Engineer: The target is nicotinamide-nucleotide adenylyltransferase from Methanobrevibacter, and the design is a 66-residue minibinder.

Target sequence: MNKVRGILIGRMQPVHNGHMQIIDKILDEVDEIIIGIGSAQLSHEIKDPFTAGERILMMSQALAERDVDPSRYYIIPMQDINFNAIWVAHVKMITPPFSIVYSGNPLVKQLFSEEGFEVRQPPLYDRLHLSGTEVRKRILNDDNWQELVPDATVKILNEINGVNRLKNLSVKEISDI

Starting binder: SNYTPEEREAMAEEAVKIYQRILKEAKGDPKLQARVDAAGGPPPDADSYEEFVEDVKDFVRKVRAQ

Predicted structure:
Amino acid sequence: MNKVRGILIGRMQPVHNGHMQIIDKILDEVDEIIIGIGSAQLSHEIKDPFTAGERILMMSQALAERDVDPSRYYIIPMQDINFNAIWVAHVKMITPPFSIVYSGNPLVKQLFSEEGFEVRQPPLYDRLHLSGTEVRKRILNDDNWQELVPDATVKILNEINGVNRLKNLSVKEISDI
Amino acid sequence: SNYTPEEREAMAEEAVKIYQRILKEAKGDPKLQARVDAAGGPPPDADSYEEFVEDVKDFVRKVRAQ
């Protein structure tokens, strides 16, 4: 019996409530979801402060908080590949077979569509106004960023001193000017 | 942002057209092609319209910077 698998690829810097709401809706449509942690090679930069391992932990714990059955998802780190023509093949190589791609990213939609995949707009994508950029902005401004993310993300940022890491990165970037 | 969902999507679609135009121009210009190759394009992991648009802006800055 063949499982219907969808894939969702995101930067998740950090994992936030928008990601979790979209994942819940996707799981209404598919048997299993592949969650791609994008730009897995990047960390400790102002736009990419958290490691792939830290983001995997945020996601796995956020899914556990929502009582998502572990058999229904895969969390797979994915490096950037600088050659668009081979990126889809790379994704296929490192993932279980999937038939549905969930993306609102025009480049991702084009690359997978050219390879014959069904591409769907992620549920809620157009209506959510939550982004990693907004979360990081609130962290830097000492605003209430905690309301935008799962408890798991709050706990992990506390454990890794992630607020301080991001603030230190913003000072270093200014000094490099 | 204060943009509607339709406006946000249109901005992302315009961004991908800008990226595609640069790729097309680079085919006839080996120096531009080398800069495009070094910049690598927008990462294929933006999960909002705004992140994708910013990634394209970053790509353009890298390609145009000497």

Where does it sit?

Analyst: A binder loop lies against target R11, H19, G38 and W87, while the binder's helices reach target K47, P106 and L107. All structures and binding outcomes here are computed rather than measured.

Engineer: If G41S, P44V and Y49P go in, is the complex more or less stable?

Analyst: Less stable, as predicted, so the start remains the current lead. In the loop, S41 gains hydrogen bonds to target D80 and N82, and V44 extends proline's packing on target W87 to L107 and V108. In helix 3, P49 loses tyrosine's contacts with target Q121, Y125 and D126. No single replacement can be blamed.

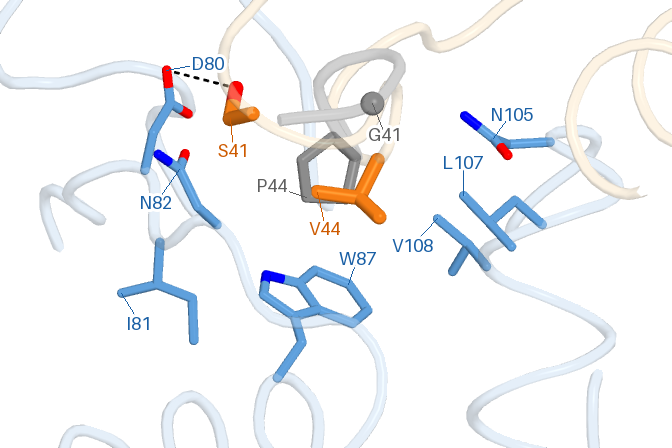
P44V and G41S near target D80, N82, W87 and L107, with old side chains gray, new ones orange and target residues blue. In every panel, a dashed line is a polar contact in that particular model; the text goes by what most predictions agree on, which may be fewer bonds.

Engineer: Should I prioritize P44V, D45Y and Y49P?

Analyst: Yes, predicted binding rises, and this becomes the current lead. Loop residue D45 has a salt bridge to target R11 but sits near negatively charged D80. Tyrosine gives up the bridge, keeps the backbone hydrogen bond to R11, packs against target I9 and M78, and hydrogen-bonds to W87 and Q79's backbone. Both candidates share the other replacements, so filling this pocket probably helps, though G41S is also absent.

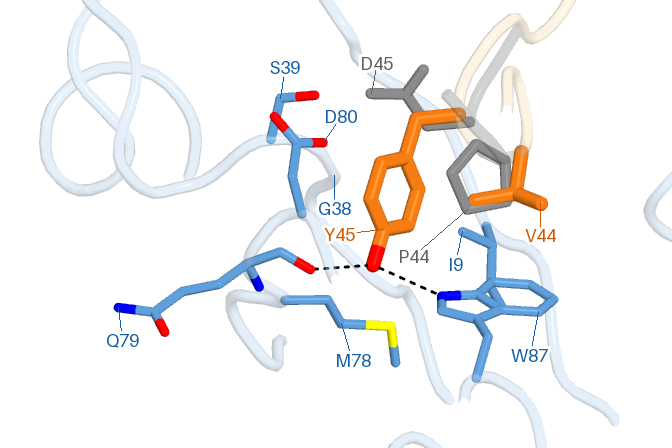
D45Y and P44V with target I9, M78, Q79, D80 and W87.

Engineer: Is R8I with V16W a gain or a loss?

Analyst: A predicted gain, and both helix 1 replacements carry forward. I8 loses arginine's hydrogen bond to target H129. W16 keeps valine's contacts with target P106 and L107 and also reaches Q110. The larger ring may bury more surface, but its effect isn't isolated.

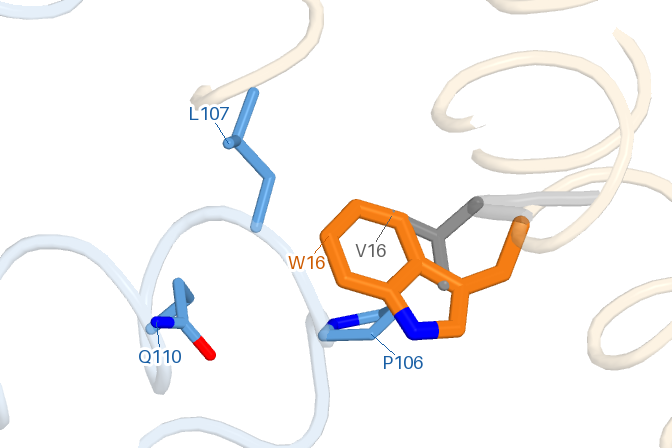
V16W with target P106, L107 and Q110.

Engineer: Would E50Y make the complex more or less stable?

Analyst: Less stable in the model, so E50 stays. Either side chain on helix 3 rests against target T133, but only glutamate hydrogen-bonds to target S131. Losing that bond is the likely cost.

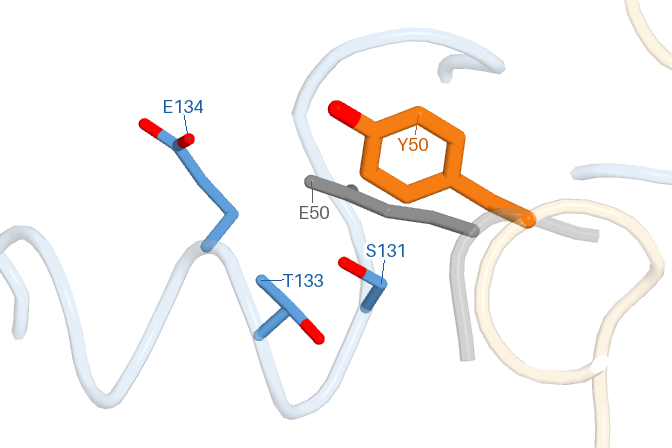
E50Y with target S131, T133 and E134.

Engineer: Does P42T deserve priority?

Analyst: Yes, binding is expected to rise, and it joins the current lead. Proline in this loop only packs against target N84. Threonine keeps that contact and adds a hydrogen bond, suggesting that its hydroxyl suits the asparagine's amide.

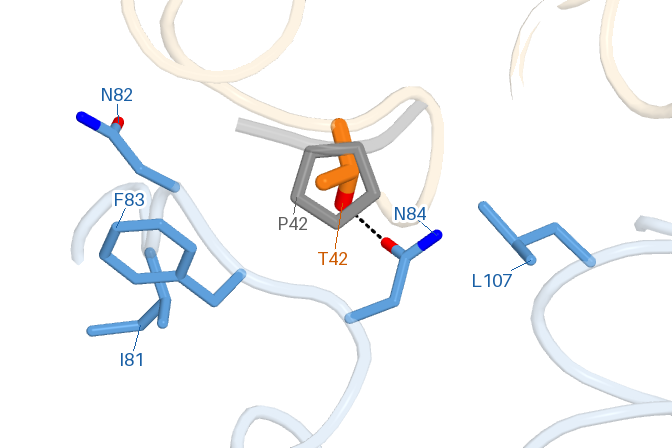
P42T with target N82, F83 and N84.

Engineer: How about E9D with E50F, gain or loss?

Analyst: A predicted loss, so neither is kept. D9 in helix 1 forms a salt bridge to target R127, where glutamate has no lasting contact. F50 still meets target T133 but cannot hydrogen-bond to S131. That echoes tyrosine here, although E9D could contribute.

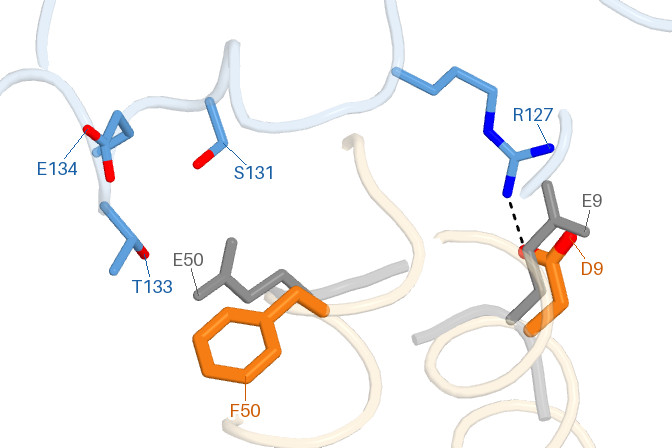
E50F and E9D with target R127, S131 and T133.

Engineer: What does D55I do to the stability of the complex?

Analyst: Modelled stability falls sharply, so D55 stays. This helix 3 aspartate pairs with target R11, which isoleucine only grazes. Binder T42 also loses target N84. Binder E51 picks up a salt bridge to R11, but apparently cannot substitute for the original pair.

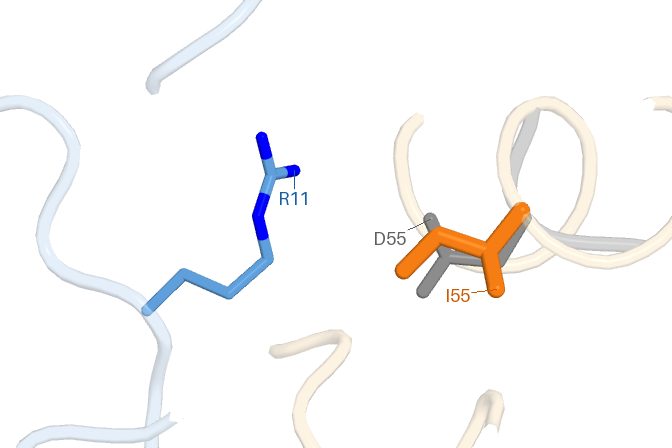
D55I with target R11.

Engineer: Should I put L23E with D47N high on my list?

Analyst: No, predicted binding drops steeply, and the current lead stands. E23 in helix 1 hydrogen-bonds to target N84, which leucine hardly reaches. In the loop, N47 retains aspartate's contacts with target G10 and H19, while binder Y45 loses its backbone bond to target R11. Removing one charge or adding the other might unsettle the loop, but this candidate can't separate them.

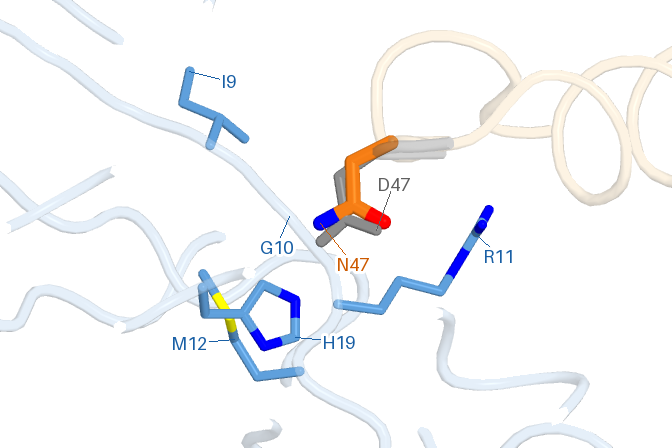
D47N with target G10, R11 and H19.

Engineer: Is Y45Q a gain or a loss for binding?

Analyst: A computed loss, so Y45 stays. Glutamine touches target R11 and G38 and hydrogen-bonds to D80, but gives up target I9, M78, Q79 and W87, plus the backbone bond to R11. The pocket seems to prefer a broad ring with a polar tip.

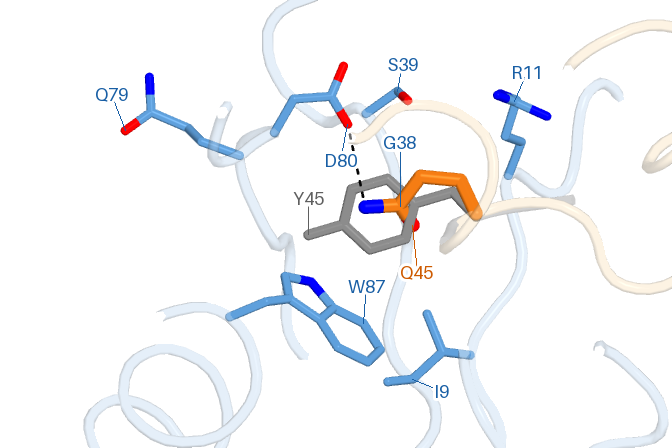
Y45Q with target I9, R11, Q79, D80 and W87.

Engineer: With W16M, S48L and E50Y, is the complex more or less stable?

Analyst: Far less stable by prediction, and none is kept. M16 holds target P106 and L107 but misses Q110. Loop residue L48 touches target S131 as serine does, and Y50 loses both S131 and T133. The drop exceeds that of E50Y alone, so one or both companions probably add harm.

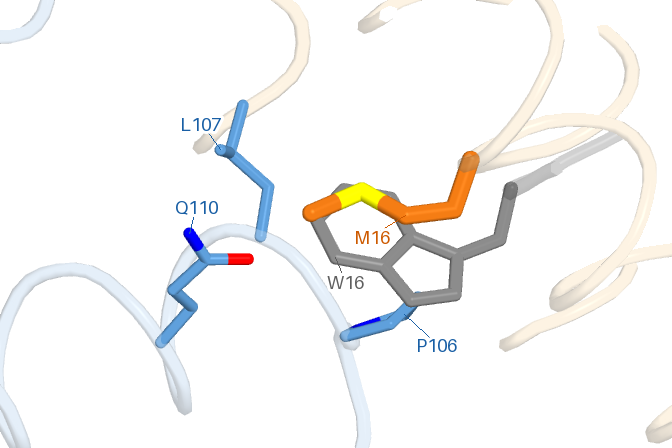
W16M with target P106, L107 and Q110.

Engineer: Should I prioritize T42K?

Analyst: There's no particular reason to, since predicted binding is about unchanged. T42 stays. Lysine leaves target N84 for a salt bridge with target D48 and a backbone hydrogen bond to R11, but also approaches R11's positive charge. The gains and costs plausibly cancel.

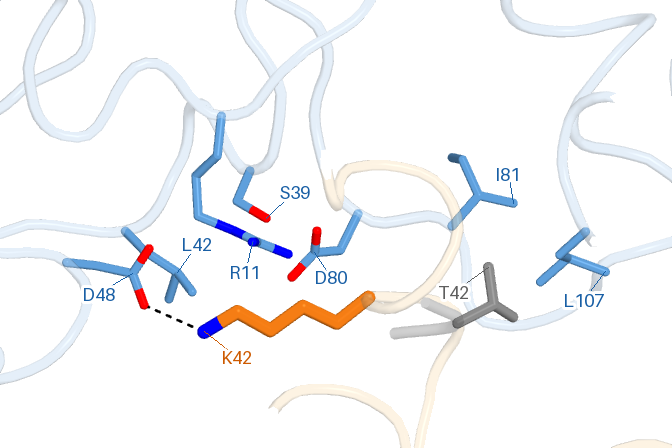
T42K with target R11, D48 and D80.

Engineer: Does D37I come out as a gain or a loss?

Analyst: A wash in the model, so D37 stays. Both side chains on helix 2 lean against target F83. The added hydrogen bond to target N82 comes from I37's backbone and brings no evident benefit.

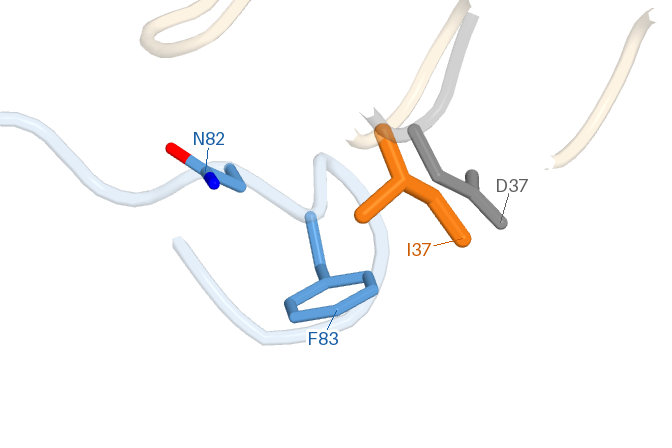
D37I with target N82 and F83.

Engineer: Would P5E, G40F and Y45Q stabilize or destabilize the complex?

Analyst: They are predicted to destabilize it greatly, leaving the current lead unchanged. E5 in helix 1 only brushes the target, and loop residue F40 packs against target N82, which glycine scarcely meets. Q45 again loses most of tyrosine's contacts, and binder T42 loses target N84. Y45Q alone costs less, so it probably explains only part.

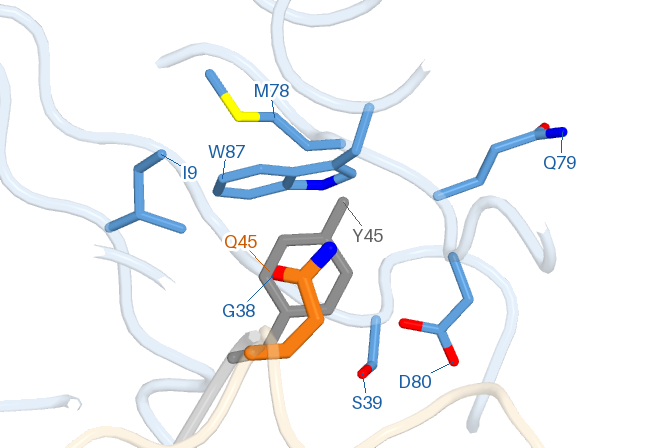
Y45Q with target I9, G38, M78 and W87.

Engineer: Is S1Q with I8L worth prioritizing?

Analyst: Not especially. Expected binding is about the same, and neither carries forward. The binder's first residue only skims target K137 either way, and neither side chain at position 8 makes a consistent contact.

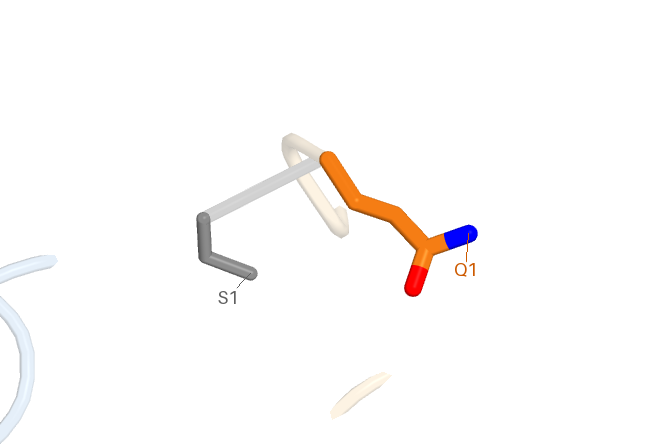
S1Q, with the old binder laid onto the new pose and no target residue close enough to draw.

Engineer: Is T42S with F52R a gain or a loss?

Analyst: A large predicted loss, so both are dropped. S42 keeps the hydrogen bond to target N84 but loses threonine's packing. R52 in helix 3 still contacts target N105 and P106, while binder W16 loses target Q110. A charge may be costly where phenylalanine fits, but the contacts don't fully explain so large a drop.

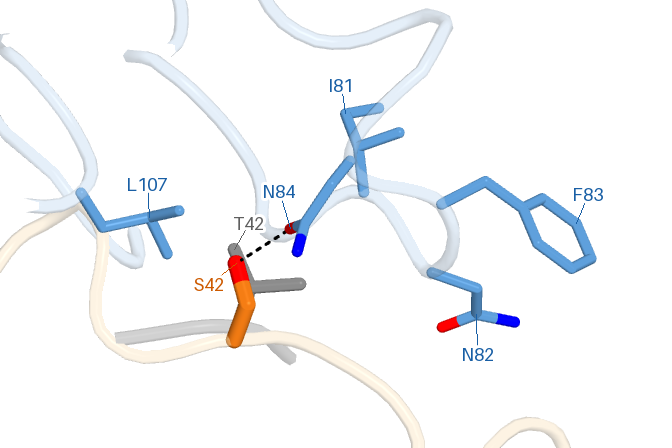
T42S with target N82, F83 and N84.

Engineer: Which design is best overall?

Analyst: The one carrying R8I, V16W, P42T, P44V, D45Y and Y49P. It is predicted to bind far better than the start, with a confidently modelled interface.

Final binder: SNYTPEEIEAMAEEAWKIYQRILKEAKGDPKLQARVDAAGGTPVYADSPEEFVEDVKDFVRKVRAQ

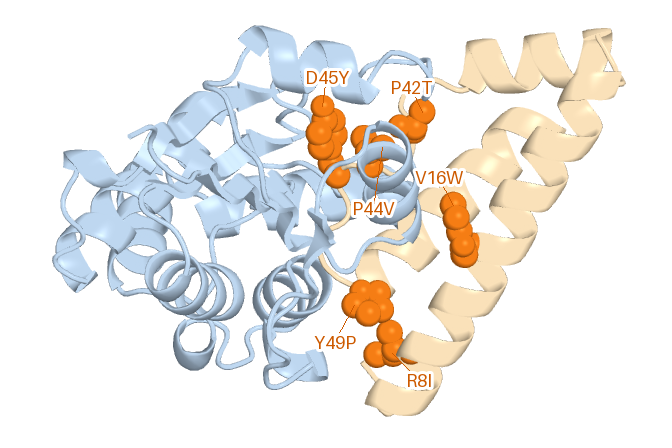
The whole final complex, with the target pale blue, the binder pale orange and side chains that differ from the start as orange spheres.

Engineer: What does this target want from a binder?

Analyst: The predictions favor a loop that combines packing with hydrogen bonds. Tyrosine at binder position 45 fills the pocket by target I9, M78 and W87. Threonine at 42 engages target N84, though lysine does about as well through other partners. On helix 3, they favor aspartate at 55 for target R11 and glutamate at 50 for target S131.

Support is less direct for valine at 44, tryptophan at 16 and phenylalanine at 52 around target P106 to V108, and for aspartate at 47 beside target H19, because those positions change only in combinations.

The predictions argue against aromatic rings at 50, glutamine at 45 and isoleucine at 55. Extra contacts alone are a poor guide, since several candidates gain a hydrogen bond or salt bridge and still lose predicted binding.